# Reshaping a minibinder for a bacterial DUF1653 protein

The surface this binder covers, on a bacterial DUF1653 domain-containing protein, comes in two parts: a stretch of beta strands bearing mostly nonpolar side chains, and a neighbouring helical region near the end of the chain. A helical minibinder of 94 residues lies across both.

Target sequence: MQLGIYRHYKGREYLVIGIAKYEENLEDMVIYQALYDDYTLWARKREVFEEQVDIPEAGYSGPRFQFVRPFTPEDLVAHPQALWTAR

Starting binder: MSREEREKLQDDLRNVMEAVQKALATKAKGKEVYKQGLKEVIAKVKVLLQDYSAALNKAEAENPHGVEAVVLRFVTNSIAPEVEWLEKKLAALN

Modelled complex:
Amino acid sequence: MQLGIYRHYKGREYLVIGIAKYEENLEDMVIYQALYDDYTLWARKREVFEEQVDIPEAGYSGPRFQFVRPFTPEDLVAHPQALWTAR
Amino acid sequence: MSREEREKLQDDLRNVMEAVQKALATKAKGKEVYKQGLKEVIAKVKVLLQDYSAALNKAEAENPHGVEAVVLRFVTNSIAPEVEWLEKKLAALN
């Protein structure tokens, strides 16, 4: 799985930070962060994060999250809040 | 790590990156102001990298697959290229 900026099929962008293990069953959980509003940190099963979706009413068929680009030094300067939440 | 330690790391990241933003904005004010600003923030980013690297080492020793280690690893790996990126900008000002 490539780390960096992904776009959800509804158009919002997220930063994929890495993969953690769910303690109870050792399942891979994608750790990712919204790049909008409160910069909420999310976790989702890897298989669900990476799945293909078919949304006829939106005319979309493809990955739920599409890789856009890696996170860069310019991004860190522009979005320091992206990496300081989780209180 | 303790809540206090986490909050300090987060505050330091915010403060240092805000200082980087300000230094980059001085480019239009003249070469010598910009050079000095870059030197100052490079030093701050290096200190920040040291602090995050230490926190990461500790978190990896406790649980390398936990969310804390995952977040600290990403942040540390994001700060390290920042140093090189800023040093390239400084080197370009002969």
């Amino acid at each position: 799985m490539q780390l960096g900026i992904y776009r959800h099929y509804k158009g919002r962008e997220y930063l994929v930070i890495g993969i953690a293990k769910y303690e109870e069953n050792l399942e891979d959980m994608v750790i990712y962060q919204a790049l909008y509003d409160d910069y909420t940190l999310w976790a989702r099963k890897r298989e669900v994060f990476e799945e293909q979706v078919d949304i006829p009413e939106a005319g979309y068929s493809g990955p739920r999250f599409q890789f856009v680009r890696p996170f860069t030094p310019e991004d860190l300067v522009a979005h320091p809040q992206a990496l300081w939440t989780a209180r | 790590m303790s809540r206090e330690e986490r909050e300090k790391l987060q505050d330091d990241l915010r403060n240092v990156m805000e200082a980087v933003q300000k230094a980059l904005a001085t480019k239009a004010k003249g070469k010598e102001v910009y050079k000095q600003g870059l030197k100052e923030v490079i030093a701050k980013v290096k200190v920040l990298l040291q602090d995050y690297s230490a926190a990461l080492n500790k978190a990896e020793a406790e649980n390398p697959h936990g969310v804390e280690a995952v977040v600290l690893r990403f942040v540390t790996n994001s700060i390290a290229p920042e140093v090189e990126w800023l040093e390239k900008k400084l080197a370009a000002l002969n």

At the outset, binder helix 1 runs along target V77, P80 and W84, while helix 3 reaches from the strands around target I17 to P73 and E74. Each variant makes one or more swaps in the template, the best design so far. All structures and changes in binding here come from prediction, with nothing measured in a lab.

## 1. V67I

Swapping V67I in helix 3 leaves computed binding about level, so the template stays. The valine only grazes target A20, I31 and L41. Isoleucine, one carbon larger, settles against I31, and binder Q10 gains a hydrogen bond to target T85, but neither brings a clear benefit.

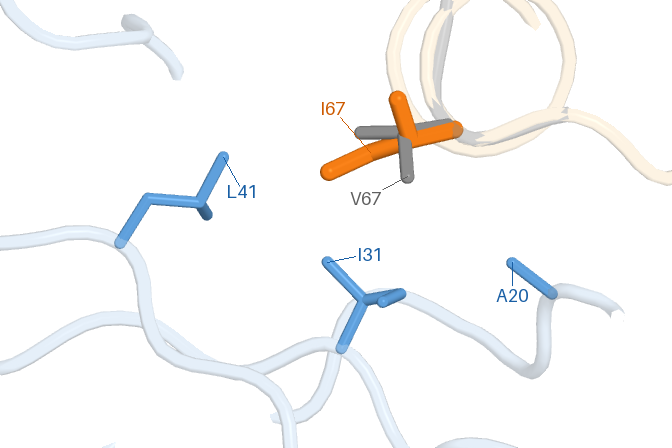
V67I beside target A20, I31 and L41, with the old side chain gray, the new one orange and target residues blue. The close-ups each come from a single predicted structure, whose polar contacts are dashed; the description keeps to bonds found in a majority of the models.

## 2. Q10Y, D11N, L24V and F74M

Together, Q10Y, D11N, L24V and F74M rank far worse and are dropped. The variant cannot be placed reliably on the target. In the template, binder F74 nestles among target L3, L15, I17, F71 and L83, and binder Q10 rests on target W84. Losing the F74 ring is a plausible cause, though no swap is isolated.

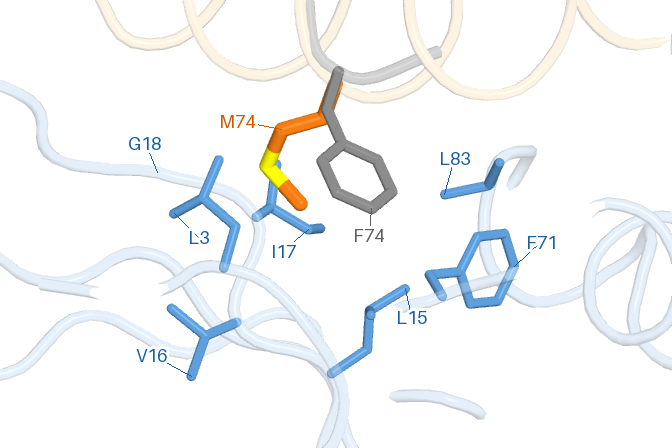
F74M near target L3, L15, I17, F71 and L83, with the variant laid onto the template's pose.

## 3. V75L

With V75L in helix 3, the ranking hardly moves, and valine stays. Leucine keeps the contact with target L83 and extends to W84, which binder R6, Y52 and V71 now also meet. The extra contacts bring no evident advantage.

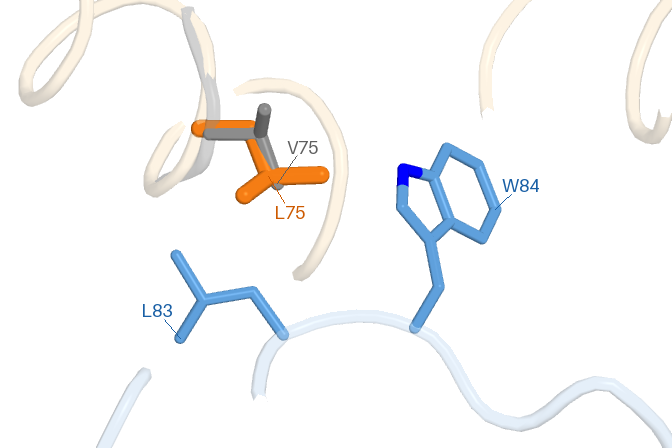
V75L next to target L83 and W84.

## 4. W85Y

Computed binding goes down with W85Y, so the template keeps its tryptophan. From helix 3, that side chain covers target P73, E74 and V77 and hydrogen-bonds to E74. Tyrosine merely brushes E74, suggesting that its smaller ring cannot span this helical patch.

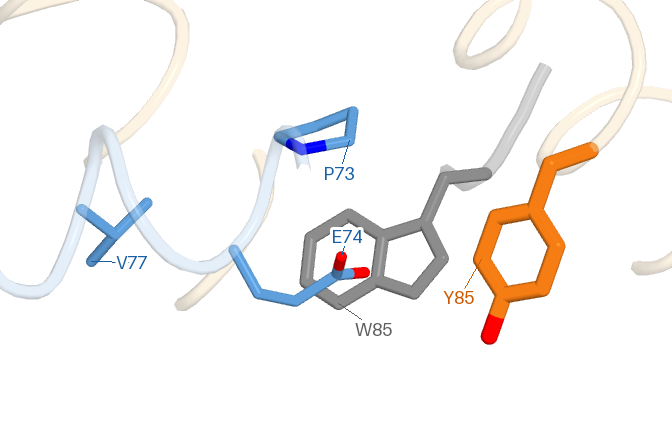
W85Y facing target P73, E74 and V77.

## 5. L13K, R14F, P81L and E82D

The variant carrying L13K, R14F, P81L and E82D ranks far worse and is set aside. Its pose is too uncertain to read. In the template, binder R14 leans on target W84 and binder E82 on target P73, while binder L13 skims target L76, P80 and L83. A lysine charge in that oily spot may be costly, but the other swaps could matter too.

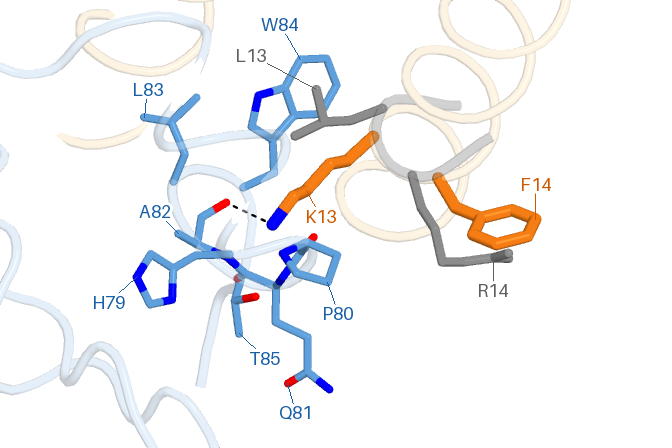
L13K and R14F by the target stretch from H79 to T85.

## 6. M17V, Q21M, F74V and S78F

Combining M17V, Q21M, F74V and S78F sends computed binding sharply down, and none is kept. No dependable complex emerges. Valines shorten both binder M17, which lay on target L76, V77 and P80, and binder F74, which covered the strands. Binder Q21 loses its hydrogen-bonding amide, and a ring replacing S78 might crowd target F71. Any of these could contribute.

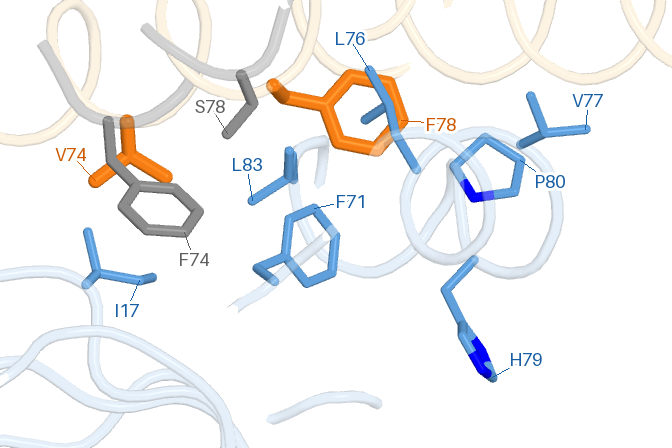
F74V and S78F near target I17, F71, L76 and L83, with the variant overlaid on the template's pose.

## 7. V75Y

V75Y ranks better and becomes the template. Where valine met only target L83, tyrosine lies against both L76 and L83 and hydrogen-bonds to Q33 on a target strand. Since leucine made no difference here, the gain probably comes from a ring with a polar tip, able to link the target's helical and strand regions.

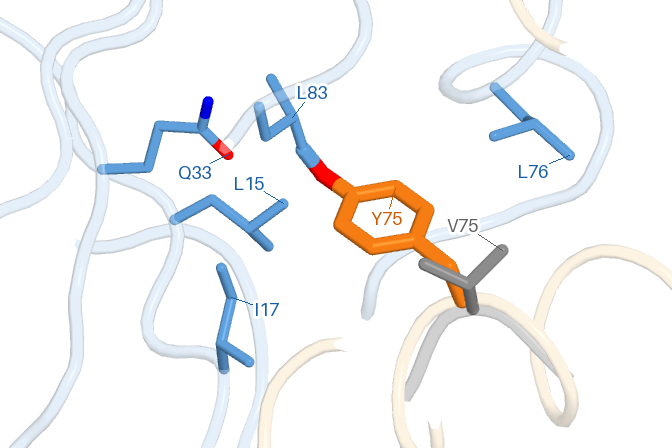
V75Y among target L15, I17, Q33, L76 and L83.

## 8. L13Y, L24Q, V71F and Y75I

Computed binding falls steeply with L13Y, L24Q, V71F and Y75I, leaving the template unchanged. The new contacts are uncertain, but isoleucine cannot reproduce the hydrogen bond from binder Y75 to target Q33. Bulky rings at binder 13 and 71 may also crowd the target near P80 and W84.

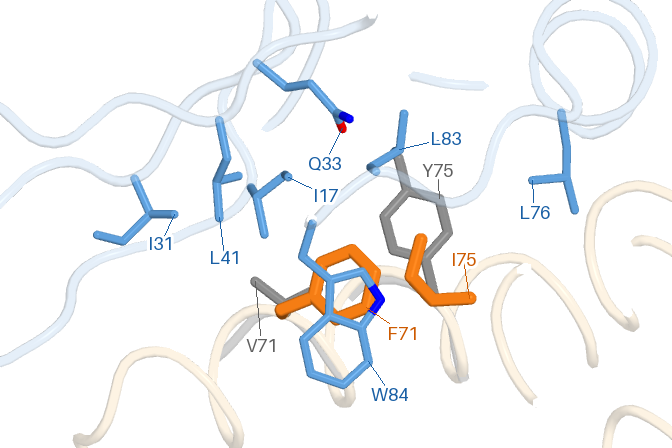
V71F and Y75I near target Q33, L76, L83 and W84, with the variant placed on the template's pose.

## 9. R3W

R3W, at the start of helix 1, ranks about the same and is not adopted. Arginine has no lasting target contact, and tryptophan only skims target T85 and A86. Binder Y75 meanwhile trades target L83 for A82. Position 3 seems too peripheral to matter much.

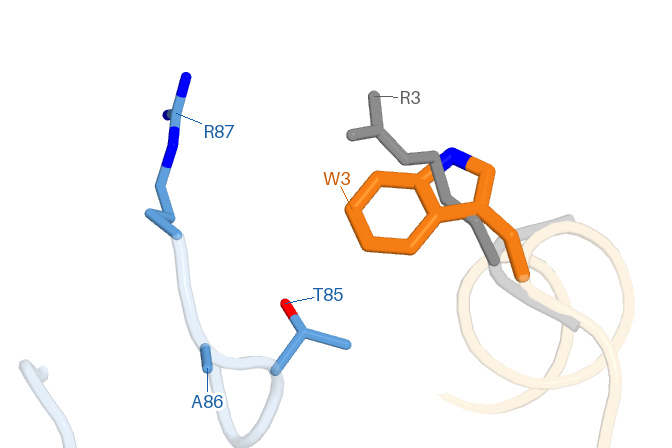
R3W alongside target T85, A86 and R87.

## 10. L9N, V71T, F74P and Y75F

This set, L9N, V71T, F74P and Y75F, ranks far worse and is discarded. With no trustworthy pose, chemistry offers only suspects. Proline removes the ring that binder F74 sets against target L15 and I17, and may distort helix 3. Phenylalanine at binder 75 lacks the hydroxyl that bonds to target Q33.

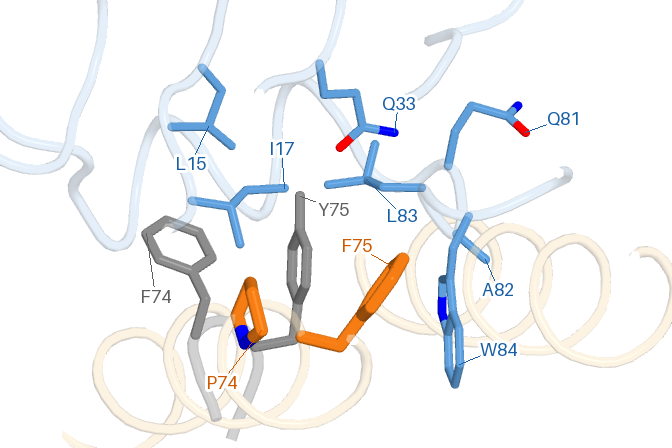
F74P and Y75F near target L15, I17, Q33 and L83, with the variant superimposed on the template's pose.

## 11. Q10M, D11E, R14V and W85R

Q10M, D11E, R14V and W85R bring a large drop in computed binding, so the template holds. Binder M10 and V14 both find target L83, but R85 has no stable contact where tryptophan covered target P73, E74 and V77. Binder V20 loses its packing on target V77, and binder Q21 its hydrogen bond there. Given W85Y, the missing tryptophan is a likely contributor.

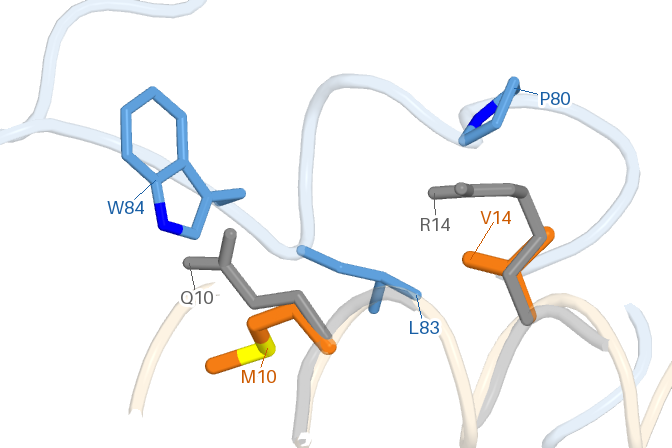
Q10M and R14V by target P80, L83 and W84, with the old binder laid onto the new pose.

## 12. G66A

G66A makes no real difference to the ranking, and glycine remains. Sitting in the loop before helix 3, either residue only just reaches target A20, so the added methyl group appears to have little to do.

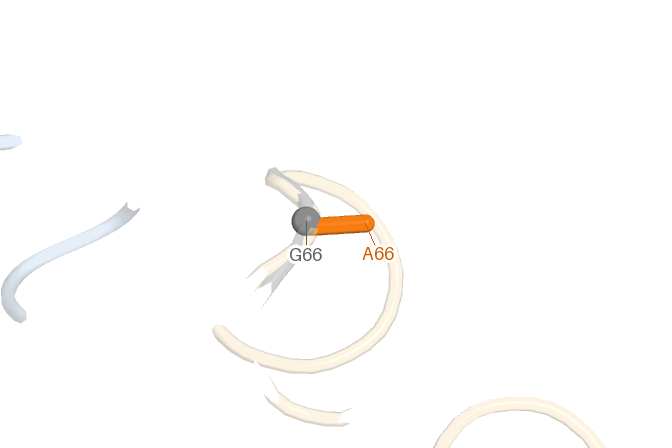
G66A, with no target residue near enough to be drawn.

## 13. Q10G, D11N, H65D and E82L

Computed binding goes up with Q10G, D11N, H65D and E82L, and all four enter the template. Binder E82 lay against target P73 and L76; leucine meets P73 and V77, plausibly a better match for a nonpolar patch. Binder G10 gives up glutamine's hold on target W84, while binder Y52 and V71 gain target L83.

Binder D65 keeps the backbone hydrogen bond with target K21, and position 11 still has no steady partner. Binder W85 loses its bond to target E74 and its contact with V77. No single swap can take the credit.

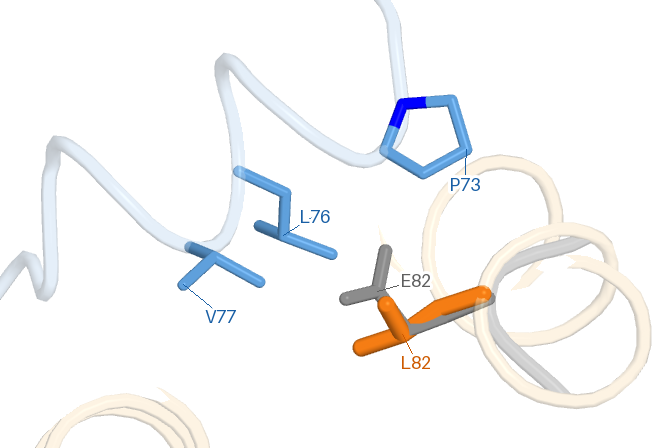
E82L against target P73, L76 and V77.

## 14. R14S, V71Y, F74W and L82M

The combination of R14S, V71Y, F74W and L82M ranks worse and is left behind. Binder S14 and Y71 form hydrogen bonds to the target backbone at P80 and W84, respectively, and the tyrosine adds target I17 and L41. However, binder W74 misses target L3, and binder M1, E18 and Y52 lose packing. These mixed changes do not clearly explain the result.

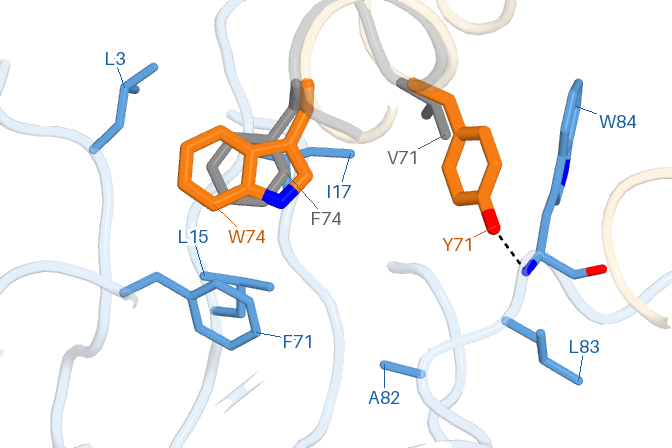
F74W and V71Y amid target L3, L15, I17, F71, L83 and W84.

## 15. M17I

After M17I in helix 1, computed binding is essentially unchanged, and methionine stays. Isoleucine covers the same target residues, L76, V77 and P80, while other contacts come and go. The patch seems to accept either nonpolar shape.

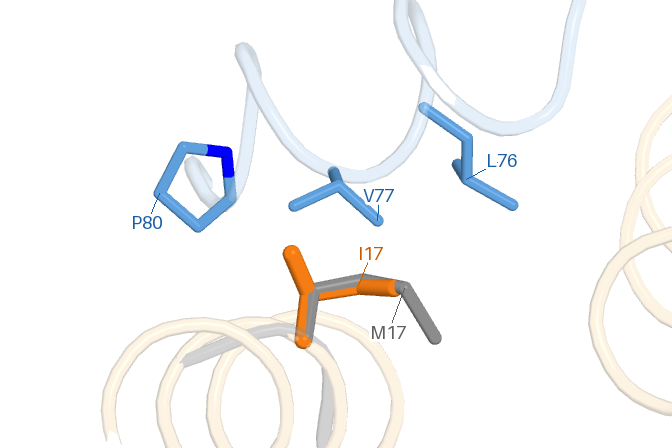
M17I opposite target L76, V77 and P80.

## 16. L13G

L13G ranks better and joins the template. Leucine had come to rest against target L83, which glycine scarcely reaches, and binder M17 now picks up that contact. Removing bulk may let helix 1 fit the target more comfortably, although the contacts, including some lost at target W84, do not settle the matter.

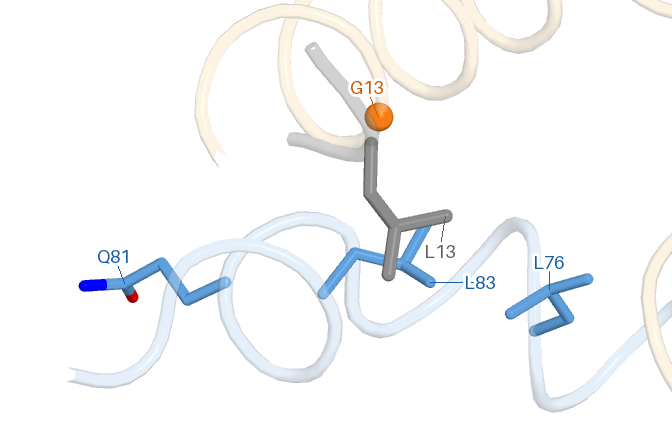
L13G near target L76, Q81 and L83.

## 17. M17K

M17K drives computed binding far down and is rejected. Methionine spanned target L76, V77, P80 and L83. Lysine retains only L76 and adds a hydrogen bond to the backbone of target H79, while binder R14 and E18 lose target P80. As isoleucine was tolerated, charge in this nonpolar patch is the likely problem.

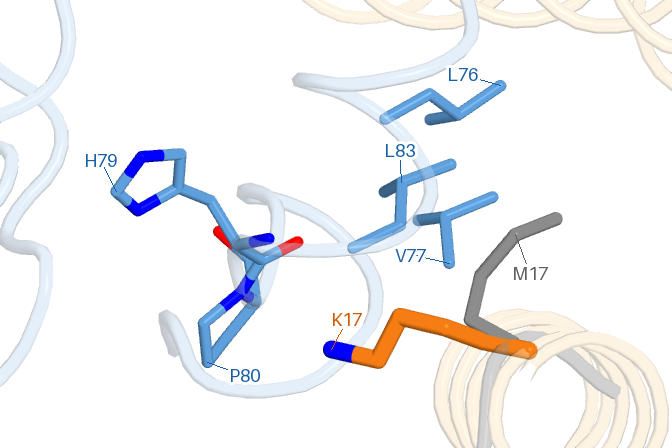
M17K among target L76, V77, H79, P80 and L83.

## 18. Q21W

The Q21W variant ranks worse, so glutamine is retained in helix 1. Both side chains rest on target V77, but only glutamine hydrogen-bonds to its backbone. The larger ring apparently cannot make up for that bond.

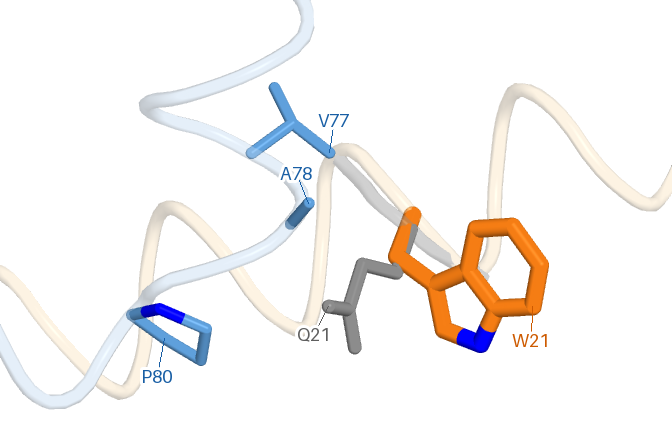
Q21W beside target V77, A78 and P80.

## What this target wants

The best design carries Q10G, D11N, L13G, H65D, V75Y and E82L. It ranks far better than the start, and its interface is predicted with confidence.

Final binder: MSREEREKLGNDGRNVMEAVQKALATKAKGKEVYKQGLKEVIAKVKVLLQDYSAALNKAEAENPDGVEAVVLRFYTNSIAPLVEWLEKKLAALN

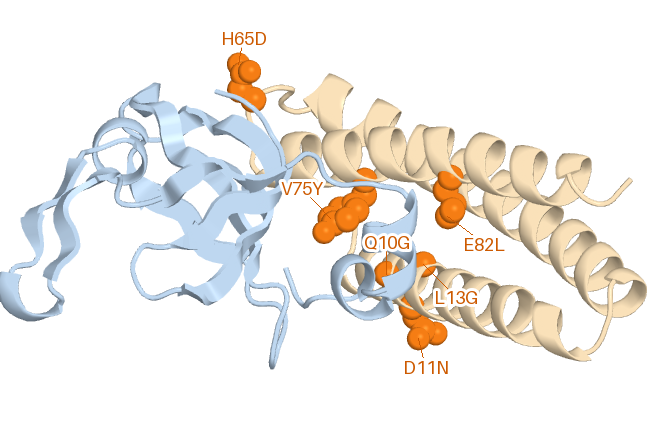
The whole final complex, with the target pale blue, the binder pale orange and side chains that differ from the start as orange spheres.

On binder helix 3, the predictions favor tyrosine at 75, reaching target Q33 while lying on L76 and L83, and tryptophan at 85 over target P73 and E74. Binder V70 and F74 cover the nonpolar strands. Every variant replacing F74 ranks lower, though always with other swaps present. Binder L82 suits target P73 and V77, but its benefit is never isolated.

On helix 1, the predictions favor a nonpolar methionine or isoleucine at 17, glutamine at 21 to bond with the backbone of target V77, and glycine over leucine at 13. They argue against lysine at binder 17, tryptophan at 21 and a smaller ring at 85, and they offer no reward for extra bulk at the fringe positions 3, 66 and 67.